The target is a CoA-binding domain-containing protein from Actinomycetes.

Target sequence: MTATDDLIERILRDYDTITVVGASVDPAKAAHDVPAYMQHRGWRIIPVNPHADEILGEPVYRTLADVPEQVGLVDVFRPAEFTPDIARQAVAAGATALWLQLGIRSAEAREIAESAGLLYVEDRCLIIEQRRTQISRRSA

Starting nanobody, numbered sequentially rather than by an antibody scheme: QLQLVESGGGLVQAGGSMRLSCAASGTFDELATGWHRQAPGKQRELVAKIFLDYTLEDDSVKGRFTISRDNTKNTVYLQMNSLKVEDTAVYYCAAREYLDSQNAYWGQGTQVTVSS

All structures and outcomes here are computed predictions, unverified by experiment.

I need a binder at least as good as the baseline, initially the starting nanobody. Does the p.Phe51Tyr, p.Leu99Trp variant clear that bar?

Prediction: No, it falls far short. Phe51 in CDR2 rests against target Asp33, Tyr37 and Ile127, while Leu99 in CDR3 grazes target Leu102, Cys125 and Ile128. The larger replacements may crowd these surfaces, but the variant cannot be placed reliably.

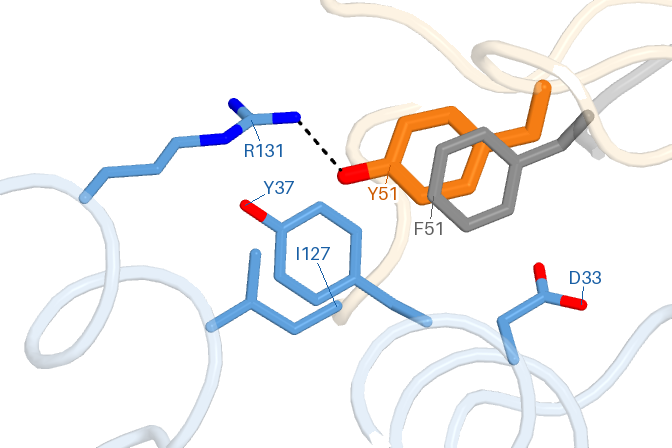
Position of p.Phe51Tyr, with the old side chain gray, the new one orange, and target Asp33, Tyr37, Ile127 and Arg131 blue. Each close-up shows one of several predicted models, with close polar atoms joined by dashes; only those that persist from model to model count as bonds in the text.

Would p.Phe51Ile with p.Ser101Asp be considered an affinity-maturing change?

Prediction: Yes, it matures affinity. Ile51 keeps target Asp33 and Ile127 but leaves Tyr37. Where Ser101 had no stable contact, Asp101 lies against target Lys29 and hydrogen-bonds to the Ala30 backbone, plausibly suiting that lysine's charge. The pose shifts: binder Asp29 gains a salt bridge to target Arg131, while binder Glu30 releases target His40 and Arg41. Both mutations enter the baseline, sharing the credit.

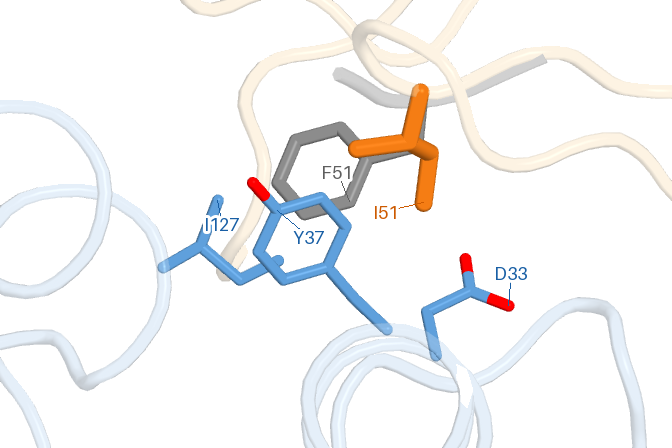
View of p.Phe51Ile with target Asp33, Tyr37 and Ile127, the old binder overlaid on the new pose.

Would p.Ile51Leu with p.Tyr98Phe be a gain or a loss for binding?

Prediction: A loss. Leu51 retains target Asp33 but loses Ile127. In CDR3, Tyr98 spans target Cys125, Ile127 and Ile128, whereas Phe98 reaches only Ile127. Even conservative substitutions appear to thin the packing on this hydrophobic patch.

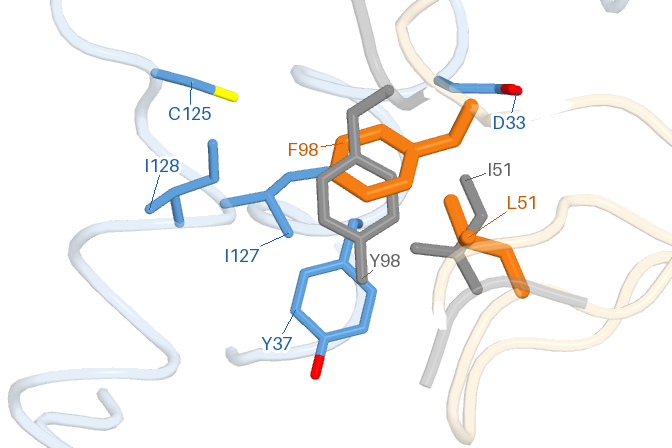
View of p.Ile51Leu and p.Tyr98Phe with target Asp33, Tyr37, Cys125, Ile127 and Ile128.

Would the p.Leu56Ile, p.Tyr98Asn variant bind less well than the baseline?

Prediction: Yes, much less well. Leu56 only brushes target Pro27 and His32, and Ile56 makes no lasting contact. Asn98 trades tyrosine's hydrophobic patch for target Leu102, perhaps being too small and polar to cover it. Binder Asp53 also loses its hydrogen bonds to target His40.

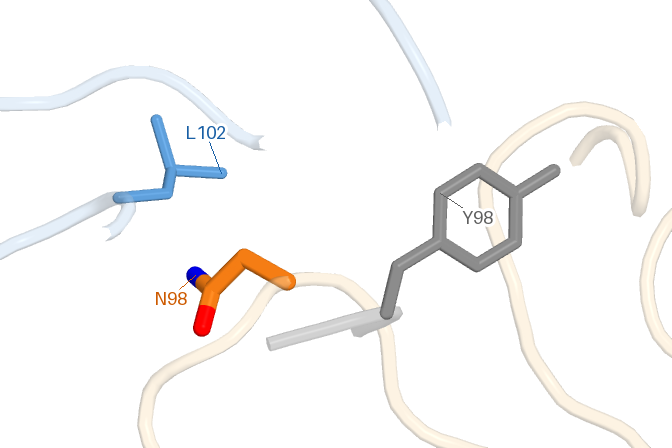
View of p.Tyr98Asn with target Leu102, the old binder overlaid on the new pose.

True or false: would p.Glu30Tyr with p.Tyr98Ile boost affinity?

Prediction: False; affinity stays about level. Glu30 in CDR1 only skims target Arg131, whereas Tyr30 lies against both it and Ile128. Ile98 keeps target Ile127 but gives up Cys125 and Ile128. Packing gained at one position may offset packing lost at the other. The baseline stays.

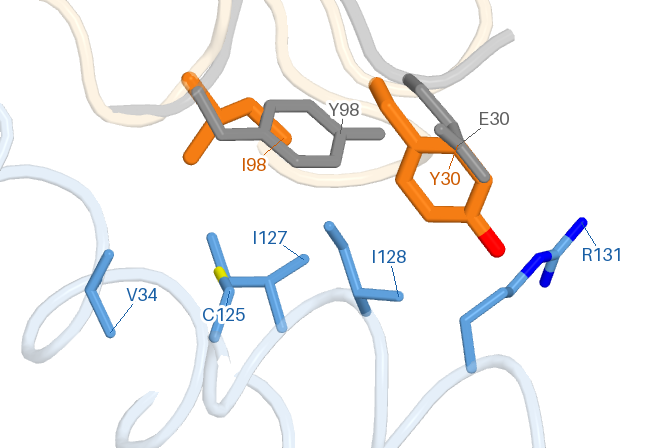
View of p.Glu30Tyr and p.Tyr98Ile with target Cys125, Ile127, Ile128 and Arg131.

What verdict describes the binding consequence of p.Asp29Thr with p.Asp53His?

Prediction: Decline, and a steep one. Asp29 forms a salt bridge with target Arg131; Asp53 forms one with target Arg41 and hydrogen-bonds to His40. Removing both negative charges probably spoils the match to these arginines, though the variant's pose is too uncertain to tell.

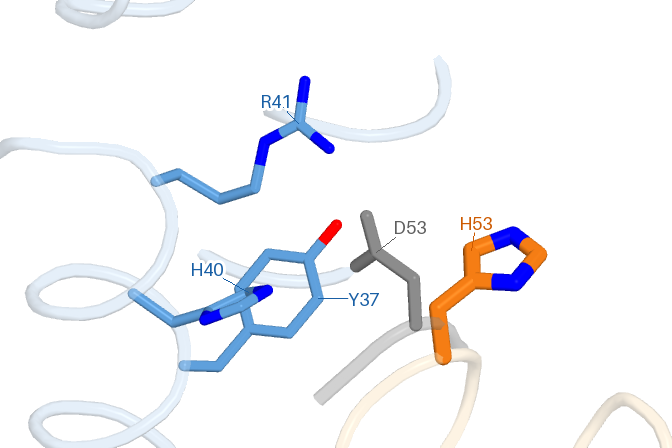
View of p.Asp53His with target Tyr37, His40 and Arg41.

I need a binder at least as good as the baseline. Does the p.Ile51Leu, p.Tyr98Asp variant clear that bar?

Prediction: No, it falls far short. Leu51 keeps isoleucine's partners and adds target Tyr37, but Asp98 holds none of tyrosine's contacts. A carboxylate likely suits that nonpolar patch poorly. Binder Asp29 also loses its salt bridge, and binder Asp53 its hydrogen bonds.

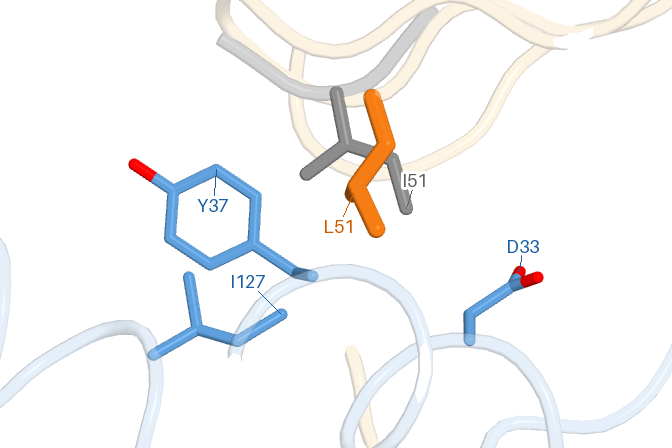
View of p.Ile51Leu with target Asp33, Tyr37 and Ile127.

Would p.Asp53Gln with p.Tyr54Gln count as affinity maturation?

Prediction: No, it severely erodes affinity. These CDR2 neighbours grip a target helix, Asp53 at His40 and Arg41, and Tyr54 along Ala36, Tyr37 and His40. Glutamine supplies neither the charge nor the broad ring, a possible explanation, although no dependable pose emerges.

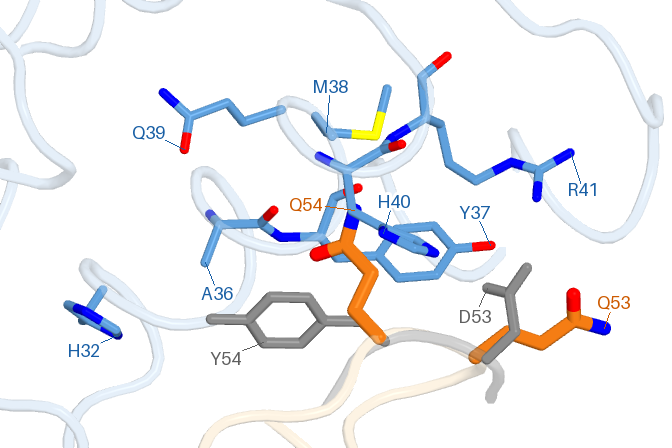
View of p.Asp53Gln and p.Tyr54Gln overlaid on the earlier pose, with target Ala36, Tyr37, His40 and Arg41.

Would p.Lys49Tyr with p.Tyr98Phe be a gain or a loss for binding?

Prediction: A large loss. Lys49 forms a salt bridge with target Asp33 and hydrogen-bonds to the Pro27 backbone. Tyrosine cannot replace that charge, and Phe98 removes a hydroxyl at the hydrophobic patch. The variant's contacts are uncertain, and either mutation could contribute.

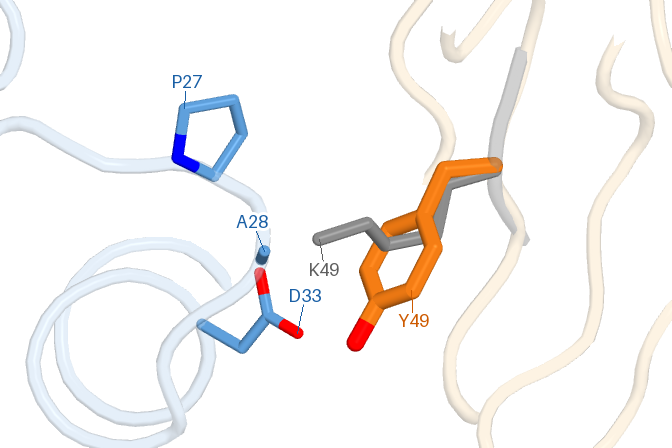
View of p.Lys49Tyr overlaid on the earlier pose, with target Pro27, Ala28 and Asp33.

Would the p.Tyr98Asn, p.Asp101Tyr variant bind less well than the baseline?

Prediction: Yes, far less well. Asn98 leaves the hydrophobic patch and scarcely reaches target Leu102. Tyr101 exchanges aspartate's hold on target Lys29 and Ala30 for glancing contacts with Ala30, Leu102 and Ile104. CDR3 seems to loosen at both sites.

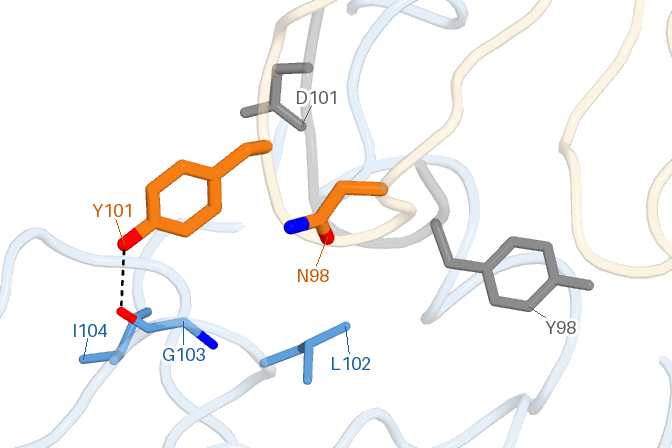
View of p.Tyr98Asn and p.Asp101Tyr with target Leu102, Gly103 and Ile104, the old binder overlaid on the new pose.

True or false: would p.Tyr54Val with p.Arg96Asn boost affinity?

Prediction: False; affinity drops sharply. The smaller Val54 keeps target Tyr37 and His40 but loses Ala36. Asn96 hydrogen-bonds to the target's Ala28 backbone, perhaps a poor substitute for Arg96's salt bridge to target Asp33. Binder Asp29 and Asp53 lose polar contacts too.

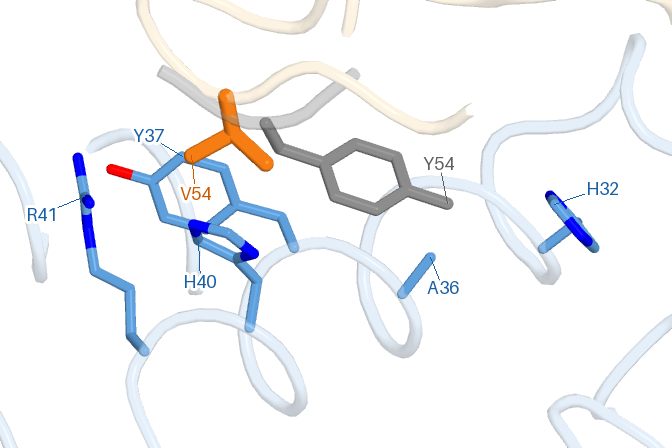
View of p.Tyr54Val with target Ala36, Tyr37 and His40.

What does p.Tyr54His with p.Leu99Pro mean for binding?

Prediction: Decline, by a wide margin. His54 offers the target helix a smaller, more polar ring. Leu99 rests on target Leu102 and Cys125, and proline there may distort CDR3. Without a trustworthy pose, both explanations remain tentative.

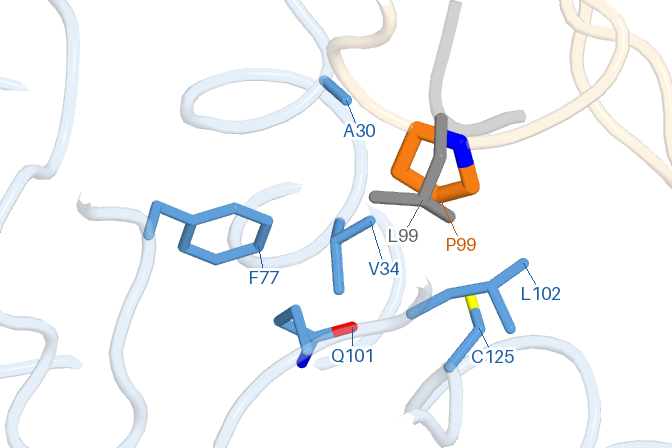
View of p.Leu99Pro with target Ala30, Phe77, Leu102 and Cys125.

I need to match or beat the baseline. Does the p.Tyr54Phe, p.Arg96Ser variant clear that bar?

Prediction: No, it falls far short. Phe54 preserves tyrosine's packing against target Ala36, Tyr37 and His40, but Ser96 offers nothing for the lost bridge to target Asp33. Binder Asp29 and Asp53 again lose polar contacts. This suggests that binder Arg96 matters, although no variant changes it alone.

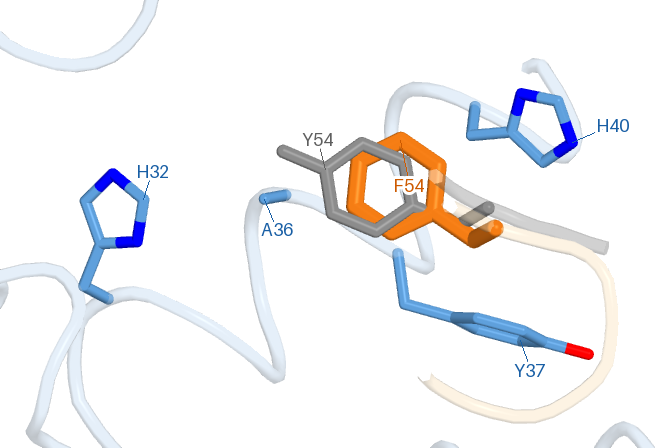
View of p.Tyr54Phe with target His32, Ala36, Tyr37 and His40.

Would p.Phe28Ile with p.Ala32Val be considered an affinity-maturing change?

Prediction: Yes, it matures affinity. Neither original CDR1 residue contacts the target consistently; nor does Ile28, and Val32 merely grazes target Asp33. Direct contacts therefore explain little. The loop may settle differently, since binder Glu30 gains a salt bridge to target Arg131. Both mutations join the baseline.

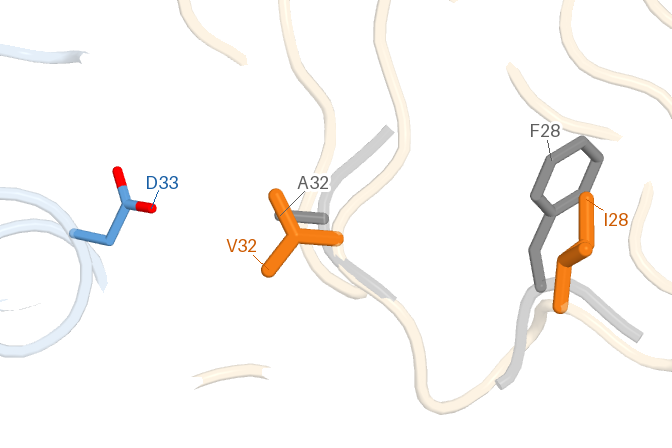
View of p.Phe28Ile and p.Ala32Val with target Asp33.

Would p.Leu99Gly with p.Asp100Ser be a gain or a loss for binding?

Prediction: A gain. Gly99 surrenders leucine's packing against target Phe77, Leu102 and Cys125, only brushing Ala30 and Leu102. Ser100 skims target Ala30, where Asp100 had no stable partner. Elsewhere, binder Lys49 gains a hydrogen bond to target His32, and binder Ile51 reaches target Tyr37. A more flexible CDR3 may let CDR2 seat better. Both mutations are carried forward.

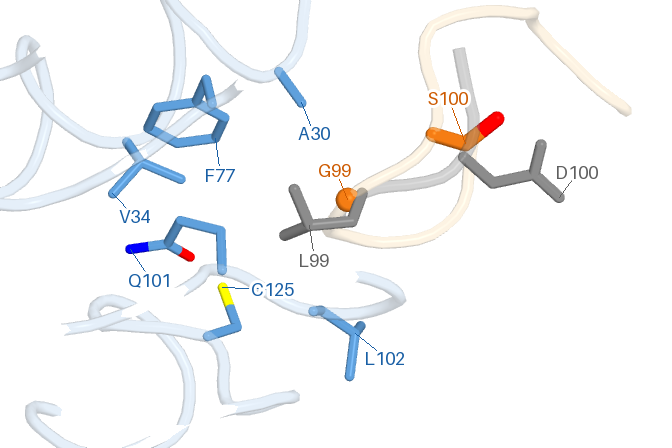
View of p.Leu99Gly and p.Asp100Ser with target Ala30, Phe77, Leu102 and Cys125.

Would the p.Glu30Gly, p.Tyr54Leu variant bind less well than the baseline?

Prediction: Yes, less well. Gly30 forfeits glutamate's salt bridge and nearly all contact with target Arg131. Leu54 keeps tyrosine's packing partners, but binder Asp53 loses its backbone hydrogen bond to target His40. The missing polar contacts plausibly explain the decline.

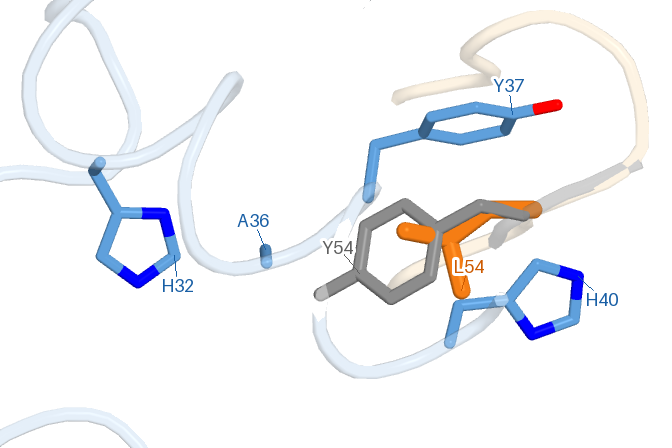
View of p.Tyr54Leu with target His32, Ala36, Tyr37 and His40.

The best design overall carries p.Phe28Ile, p.Ala32Val, p.Phe51Ile, p.Leu99Gly, p.Asp100Ser and p.Ser101Asp. It is predicted to bind far better than the starting nanobody, with a confidently modelled interface.

Final sequence: QLQLVESGGGLVQAGGSMRLSCAASGTIDELVTGWHRQAPGKQRELVAKIILDYTLEDDSVKGRFTISRDNTKNTVYLQMNSLKVEDTAVYYCAAREYGSDQNAYWGQGTQVTVSS

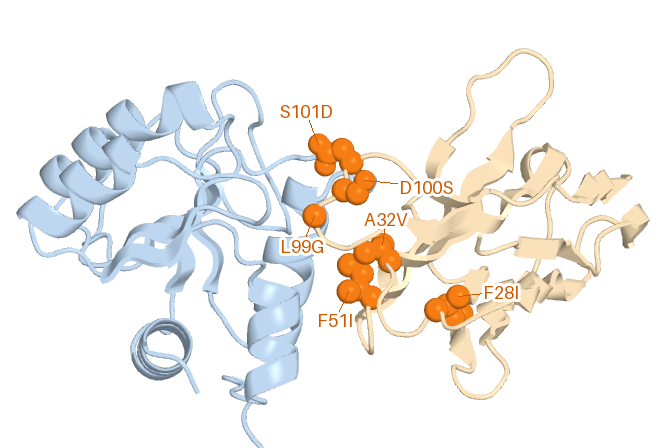
The final complex, with the target pale blue, the binder pale orange, and side chains that differ from the start as orange spheres.

Against this target, the predictions favor complementary charges: acidic binder residues at 29 and 30 facing target Arg131, binder Asp53 facing target His40 and Arg41, and binder Lys49 and Arg96 facing target Asp33. Binder Asp101 adds a hold on target Lys29 and Ala30.

For packing, they favor binder Ile51 against target Asp33, Tyr37 and Ile127, binder Leu52 and Tyr54 around target Tyr37, and a large, mostly nonpolar side chain such as binder Tyr98 over target Ile127 and Ile128. Aliphatic residues at binder positions 28 and 32 and small ones at 99 and 100 appear to help indirectly.

They disfavor removing the binder's salt-bridging charges, placing small polar residues at 98, or putting tryptophan or proline at 99. Because every variant pairs mutations, each single-position preference remains an inference.